# Fitting an antibody to the copper chaperone PCu(A)C

The binding site on PCu(A)C, a copper chaperone from Rheinheimera, poses a problem of mixed chemistry. Arginines and lysines share the surface with polar histidines and flexible, hydrophobic methionines, and an antibody must accommodate them all at once. The structures and outcomes described here come from a structural model and are plausible predictions that have not been tested experimentally.

Target sequence: MRRFIFITAFVASFQSMATDIEIINATVRQPLPERTVSAGYFSIINTSSQAANLVAASSPWFEKVELHQHSYVDGMMRMEHVDGIVVAPNQTVHLQPGGLHLMLFTPKQPLQLDQRVPIELVFENGQKISVAAVVTKIPKQ

Starting antibody Fv: VH: QVQLQQWGAGLLKPSETLSLTCAVYGGPFKYYIWSWIRQPPGKGLEWIGEIYLKESINYNPSLKSRVTMSVDTSKNQFSLKVSSVTAADTAVYFCARKVFTMDIIDVWGKGTTVTVSS VL: QSVLTQPPSASGTPGQRVSISCSGSSSNIGGGGVWWYQQLPGTAPKLLIFSNNKRPSGVPDRFSGSKSGTSASLAISGLRSEDEADYYCAAIDDDLDVYVFGTGTKVTVL

In silico complex, binder last:
């Protein structure tokens, strides 16, 4: 069953295509008070005929947010920064444990379970998408 | 390939401070959580604590009052100190790498045997 | 401190299936995932199973993990002499974010 979803941005200086990218299932792993790092996950659904490239993320509740991935290098799992996440036309990309993810550094406040963290996603074409990521404990399988 | 090389004094007297260092080769230091785990002779594994850079430190509550961990990012090294040691601190001490997003401890040092004399 | 209880030993003959239990609580296994480590004699531990039932690259499929409620199990099918080792479960206390190892199980191949 196919659904067409519109995301409408109400910005006085709107500069991007906002209608063909959907972000779903956004979560942030709860950082305990002694930790300065956490992870974020979501799925990017591209229903357009053009590739999309997520190039940046930020949150007012964290000092820094980076795009990361796990990869294998010489048979060892490695975690590394990436400059972008490409979503081909009519494809879905999942950010999930053991793969692509956000790294969220230095929370500016304690985070409670089920709280919603504002995250801004910036695409190469200038499109910005705001999501509310639910604070969860350790990600389930 | 990531390798962990660890060193420190192996023989201590009661009340001394245990000090161990672990160096990271063949991979990045940033973005990983660095851990210490110990194993007394003939016994199981005991997680001591973990550190992310200079800022995020988490210790086993049973050891927290005596344990200090630190990093030297310029040398890609992390360290463990255990104060006021007793015979109960005799163990093999492992440094290790933890992959935060999956909570796996996937790279381990070879271990350092620490003996506290009676 | 959280405790994950394992039987101290288990044994089997080559080709048999051996299962190792790991018993925890709602604050550790019940609230999150389970990890398993293999420690061959005289060596550092090695990751065997993560997130209840997933194998890292290079771990044979005769090793399998499962979780139900506050308990977990590691099974070794087709037991081989090289499987003689100590096995540790692990979990995180999800309130304190503290990594806890189980009491350990020595597997003997008869």
């Amino acid at each position: 069953m196919r659904r067409f979803i519109f995301i409408t941005a109400f910005v006085a200086s709107f500069q991007s295509m906002a209608t063909d990218i959907e972000i779903i299932n956004a979560t942030v792993r709860q950082p305990l008070p002694e930790r300065t790092v956490s992870a974020g996950y979501f799925s990017i659904i591209n229903t357009s005929s053009q590739a999309a490239n997520l190039v940046a993320a930020s949150s007012p509740w964290f000092e820094k947010v980076e795009l990361h991935q796990h990869s294998y290098v010489d048979g060892m799992m490695r975690m590394e920064h990436v400059d972008g996440i490409v979503v081909a036309p009519n494809q879905t990309v999942h950010l999930q444990p053991g793969g692509l993810h956000l790294m969220l550094f230095t929370p500016k406040q304690p985070l409670q379970l089920d709280q919603r963290v504002p995250i801004e996603l910036v695409f190469e074409n200038g499109q910005k998408i705001s999501v509310a990521a639910v604070v969860t404990k350790i990600p389930k399988q | 390939q990531v390798q962990l090389q660890q060193w420190g004094a192996g023989l201590l007297k009661p009340s001394e401070t245990l000090s161990l260092t672990c160096a990271v080769y063949g991979g990045p230091f940033k973005y990983y959580i660095w851990s210490w785990i110990r194993q007394p002779p003939g016994k199981g594994l005991e997680w001591i604590g973990e550190i992310y850079l200079k800022e995020s430190i988490n210790y086993n509550p049973s050891l927290k009052s005596r344990v200090t961990m630190s990093v030297d990012t310029s040398k890609n090294q992390f360290s463990l100190k255990v104060s006021s040691v007793t015979a109960a601190d005799t163990a093999v001490y492992f440094c290790a790498r933890k992959v935060f997003t999956m909570d796996i401890i996937d790279v381990w040092g070879k271990g350092t045997t620490v003996t506290v004399s009676s | 401190q959280s405790v994950l209880t394992q039987p101290p030993s288990a044994s089997g003959t080559p080709g048999q299936r051996v299962s190792i239990s790991c018993s925890g609580s709602s604050s550790n296994i019940g609230g999150g995932g389970v990890w398993w480590y293999q420690q061959l004699p005289g060596t550092a531990p090695k990751l065997l199973i993560f997130s209840n039932n997933k194998r890292p690259s290079g771990v044979p499929d005769r090793f399998s993990g499962s979780k139900s409620g506050t308990s977990a199990s590691l099974a070794i099918s087709g037991l081989r002499s090289e499987d003689e080792a100590d096995y540790y479960c692990a979990a995180i206390d999800d309130d304190l974010d503290v990594y806890v190892f189980g009491t350990g199980t020595k597997v003997t191949v008869l």

Antibody residues carry the prefix H: for the heavy chain or L: for the light chain, and residues without a prefix belong to the target. Numbering is sequential along each chain. Every candidate is made from, and compared with, the best design so far, called the incumbent.

## 1. H:E55→D/H:I104→M

H:E55, in CDR-H2, grazes E34 and T36, while H:I104, in CDR-H3, only just reaches M77. With both replaced, predicted affinity is much higher, and this candidate becomes the incumbent.

H:D55 remains peripheral, but H:M104 settles against M77. Elsewhere, H:V2 meets M76 and H:F100 meets R35. The longer, more flexible methionine plausibly fits the hydrophobic patch better, although the contributions of the two edits cannot be separated.

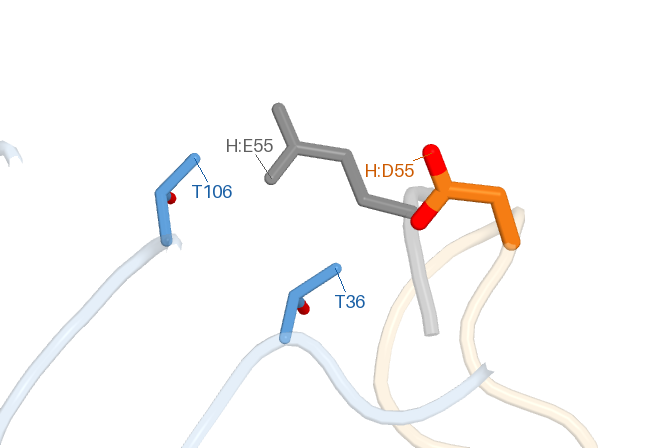
H:E55→D is shown near T36 and T106, with the old side chain gray, the new one orange and target residues blue. In every panel, a dashed line is a polar contact in that particular model; the text counts only contacts that most of the models share.

## 2. H:T101→D

In CDR-H3, H:T101 hydrogen-bonds to H70 and rests against the target's H101. An aspartate here is predicted to be damaging, so the incumbent stays.

H:D101 still bonds to H70 but leaves H101. The neighboring H:M102 loses H70 and M77, and H:F100 trades R35 for A39. A charged carboxylate may suit this partly hydrophobic setting less well than threonine's hydroxyl and methyl groups.

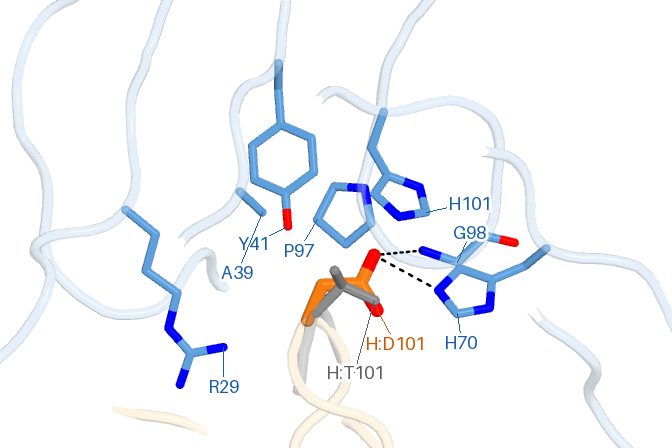
H:T101→D is shown among target residues including Y41, H70 and H101.

## 3. L:D94→I

L:D94, in CDR-L3, makes only glancing contact with K137 and I138. The isoleucine candidate is more likely to bind, by the model, and the edit is carried forward.

L:I94 lies against both residues. L:W35 and L:S51 also engage Q141, the latter through a hydrogen bond, while L:S57 leaves Y72. A nearby lysine does not always call for an acid: its hydrocarbon stem, together with I138, probably offers a good surface for a nonpolar side chain.

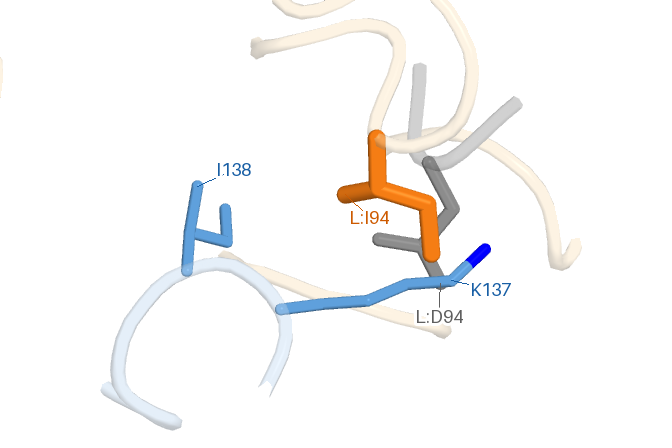
L:D94→I is shown beside K137 and I138.

## 4. H:F100→Q/L:D95→M

H:F100, in CDR-H3, nestles among R29, R35, V37 and S38, and its backbone hydrogen-bonds to R29. L:D95, in CDR-L3, forms a salt bridge with K137. Replacing both is predicted to be severely damaging, and neither edit is kept.

The model cannot place this antibody reliably, so its new contacts are unknown. Losing the broad aromatic surface, the charge pair or both could account for the result.

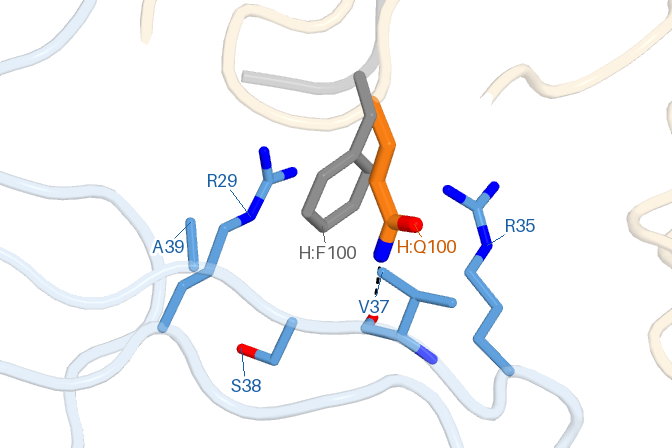
H:F100→Q is shown with R29, R35, V37, S38 and A39.

## 5. H:R97→V

H:R97, at the base of CDR-H3, donates a hydrogen bond to the backbone of M77. Predicted affinity is lower with valine, and the arginine is retained.

H:V97 merely brushes M76. H:D106 now bonds to the M77 backbone and H:Y32 contacts M76, but these gains apparently do not make up for arginine's reach and hydrogen bonding.

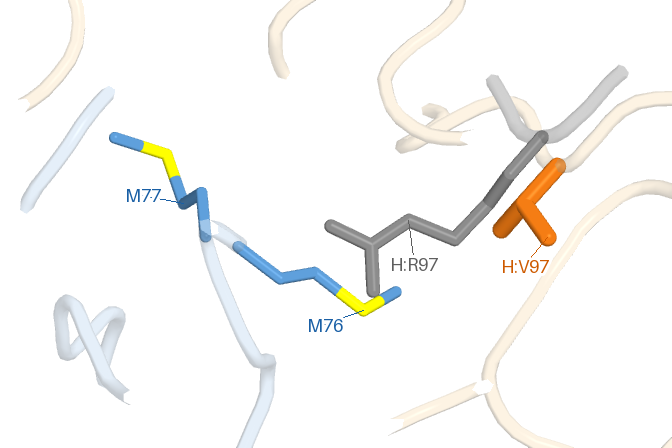
H:R97→V is shown near M76 and M77.

## 6. H:Y52→L/H:T101→G

H:Y52, in CDR-H2, covers V37 and F105, while H:T101 engages H70 and H101. By the model, the candidate with these smaller residues is less likely to bind, and it is set aside.

H:L52 keeps only V37, and H:G101 has no side chain to bond with H70. H:F100 loses its hold on R29, although new contacts appear elsewhere, including H:L53 with F105. Either edit may loosen the fit, and glycine could also make the loop more mobile.

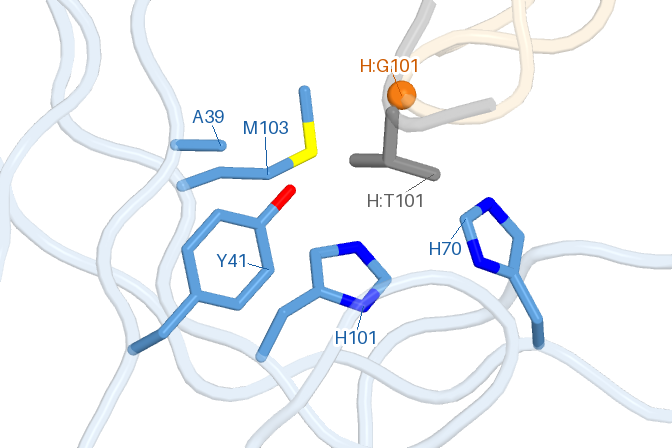
H:T101→G is shown with A39, Y41, H70, H101 and M103.

## 7. H:D103→I

H:D103, in CDR-H3, forms a salt bridge with R29. Isoleucine makes predicted affinity much lower, leaving the incumbent in place.

H:I103 finds I138, but the salt bridge disappears, as does the hydrogen bond from the H:F100 backbone to R29. The aspartate probably both offsets the arginine's charge and positions it against the loop, roles that added hydrophobic contact cannot fill.

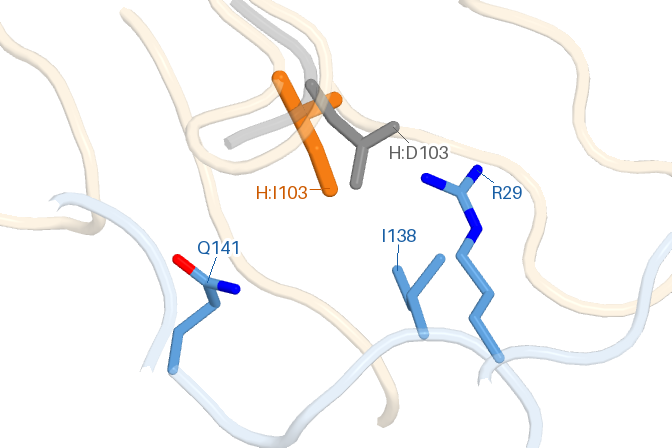
H:D103→I is shown with R29, I138 and Q141.

## 8. H:Y31→K

H:Y31, in CDR-H1, hydrogen-bonds to E66 and lies against E66, H68, M79 and F105. The lysine candidate is far less likely to bind, by the model, and is dropped.

No dependable bound arrangement emerges. Lysine could in principle pair with E66, but its slender chain is probably a poor substitute for a ring that spans polar and hydrophobic neighbors.

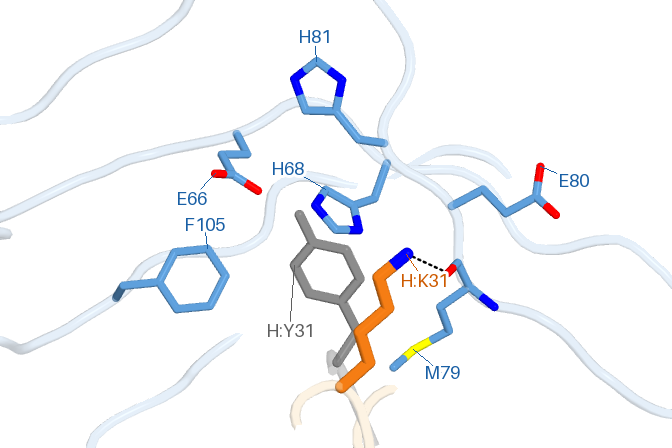
H:Y31→K is shown among target residues including E66, H68, M79 and F105.

## 9. H:D103→E/L:G30→W

H:D103 pairs with R29, whereas L:G30, in CDR-L1, scarcely reaches K140. Together, the longer acid and the bulky tryptophan are predicted to be damaging, and the incumbent stands.

H:E103 preserves the salt bridge, and L:W30 finds no lasting contact. H:Y32 and H:V99 gain contacts with M77, but the H:F100 backbone again loses its bond to R29. This suggests that the acid's length matters as well as its charge, though the tryptophan may share responsibility.

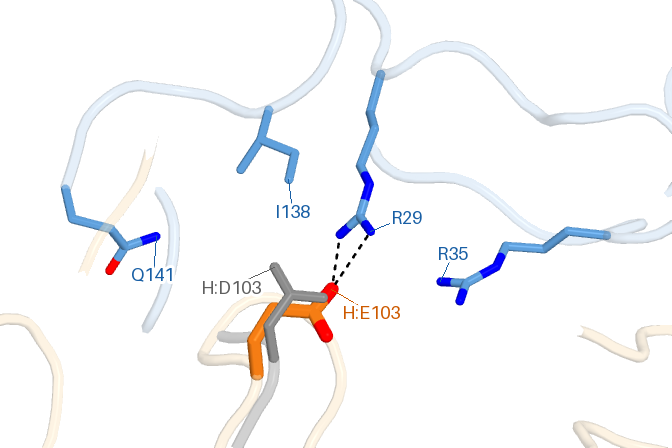
H:D103→E is shown with R29, R35, I138 and Q141.

## 10. L:I92→R

L:I92, in CDR-L3, makes a hydrophobic contact with I138. Predicted affinity is far lower with arginine, so the isoleucine remains.

L:R92 touches L32 instead and brings its positive charge close to R29. The contacts of H:F100 with R35, H:T101 with H101 and L:W35 with Q141 are lost. Charge repulsion and the loss of a nonpolar partner for I138 likely combine to disturb the wider interface.

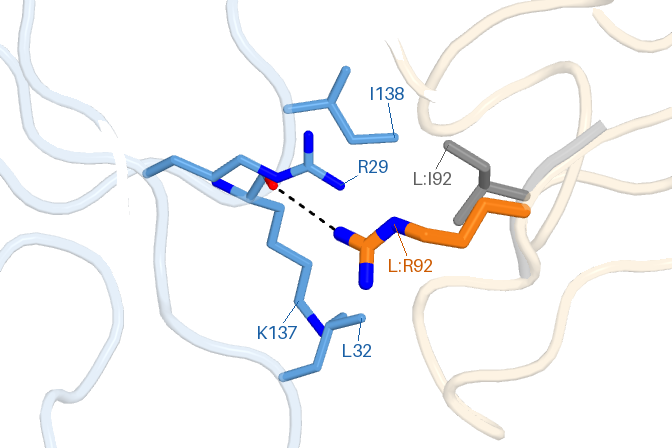
L:I92→R is shown with R29, L32, K137 and I138.

## 11. H:T101→N/L:I94→Y

H:T101 bonds to H70 and touches H101, while L:I94 lies along K137 and I138. The model makes this candidate much less likely to bind, and both edits are discarded.

H:N101 bonds to Y41 instead, and L:Y94 retains only K137. H:F100 leaves R29, its backbone now bonding to H70. Asparagine may redirect the loop, and tyrosine may fit poorly beside I138, but neither effect is isolated here.

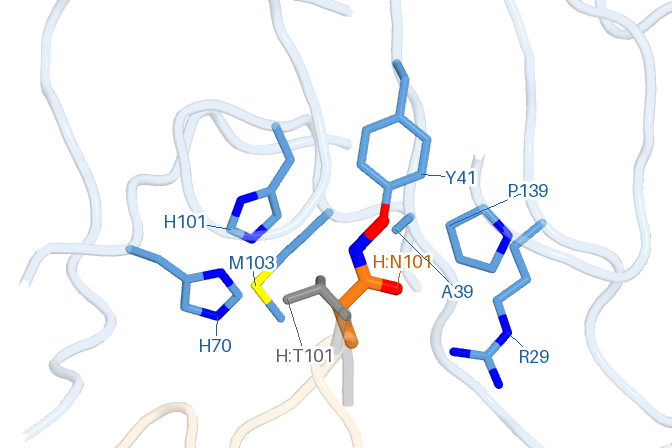
H:T101→N is shown among target residues including R29, Y41, H70 and H101.

## 12. H:F100→M/H:T101→Q

These adjacent residues connect different parts of the site: H:F100 contacts R29, R35, V37 and S38, and H:T101 contacts H70 and H101. The paired edit is predicted to be highly damaging and is not adopted.

The model gives no trustworthy placement from which to read contacts. One possible explanation is that two flexible chains cannot reproduce the shape of a rigid ring beside a compact, branched residue.

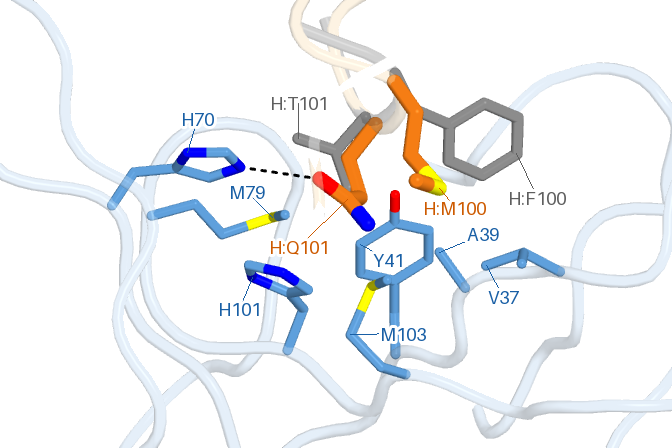
H:F100→M/H:T101→Q is shown among target residues including V37, Y41, H70 and H101.

## 13. H:V99→I

H:V99, in CDR-H3, sits at the limit of contact with H70 and M77. Isoleucine is predicted to be advantageous, and this candidate takes over as the incumbent.

H:I99 now rests against M77, with no other contact changes apparent. The extra carbon probably closes a small gap while preserving valine's branched, nonpolar character.

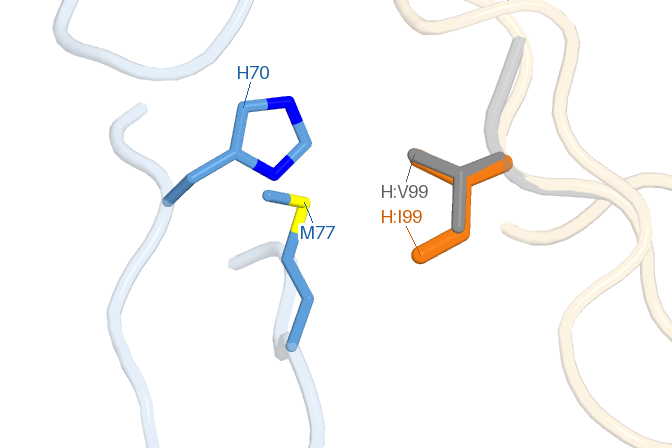
H:V99→I is shown beside H70 and M77.

## 14. H:I33→V

H:I33, in CDR-H1, lightly brushes R35. Shortening it to valine is predicted to be tolerated, with essentially no change, and the incumbent is kept.

H:V33 has no persistent target contact. H:T101 loses H101, and a backbone hydrogen bond between L:G32 and Q141 disappears. The marginal position of H:I33 fits the neutral result, but the contacts do not explain why these other losses cost so little.

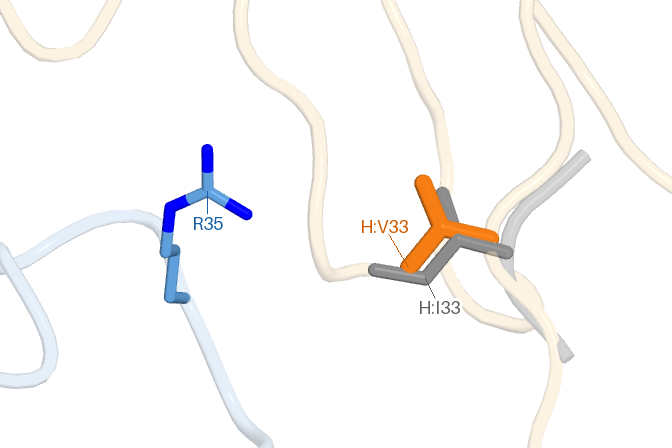
H:I33→V is shown near R35.

## The resulting design

Candidate 13 is the best overall, carrying H:E55→D/H:V99→I/H:I104→M/L:D94→I. Its predicted affinity is much higher than that of the starting antibody, and its interface is modeled with confidence.

Final sequence: VH: QVQLQQWGAGLLKPSETLSLTCAVYGGPFKYYIWSWIRQPPGKGLEWIGEIYLKDSINYNPSLKSRVTMSVDTSKNQFSLKVSSVTAADTAVYFCARKIFTMDMIDVWGKGTTVTVSS VL: QSVLTQPPSASGTPGQRVSISCSGSSSNIGGGGVWWYQQLPGTAPKLLIFSNNKRPSGVPDRFSGSKSGTSASLAISGLRSEDEADYYCAAIDIDLDVYVFGTGTKVTVL

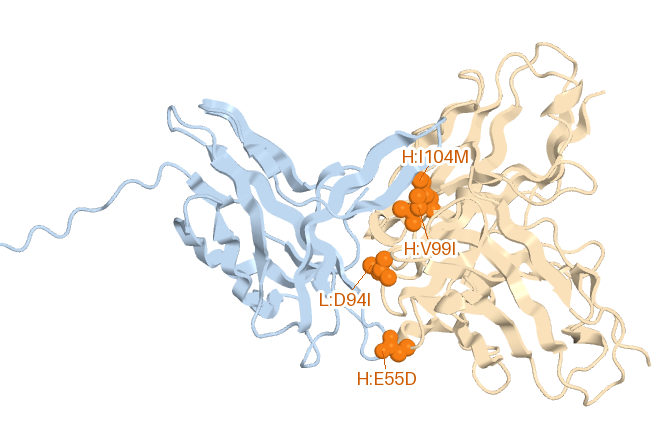
The whole final complex is shown with the target pale blue, the antibody pale orange and the side chains that differ from the start as orange spheres.

## What this target wants from a binder

The predictions favor an aromatic anchor at H:Y31, against E66, H68 and F105, and a small, neutral hydrogen-bonding residue at H:T101, facing H70. They also support keeping the rings of H:F100 and H:Y52, although these are changed only alongside other edits.

Around R29 and R35, the model favors acids, most clearly the short aspartate at H:D103. H:E50 and L:D97 also form salt bridges there, as L:D95 does with K137, but their individual importance is untested.

Hydrophobic side chains are favored on either flank. H:I99 and, less certainly, H:M104 suit M77, whose backbone accepts a hydrogen bond from H:R97. L:I92 and L:I94 suit I138.

The predictions argue against placing positive charge near R29, removing its salt bridge with H:D103, or exchanging the aromatic anchors for flexible chains. They also suggest caution with any edit that disrupts the bond between R29 and the H:F100 backbone, even when new contacts form elsewhere.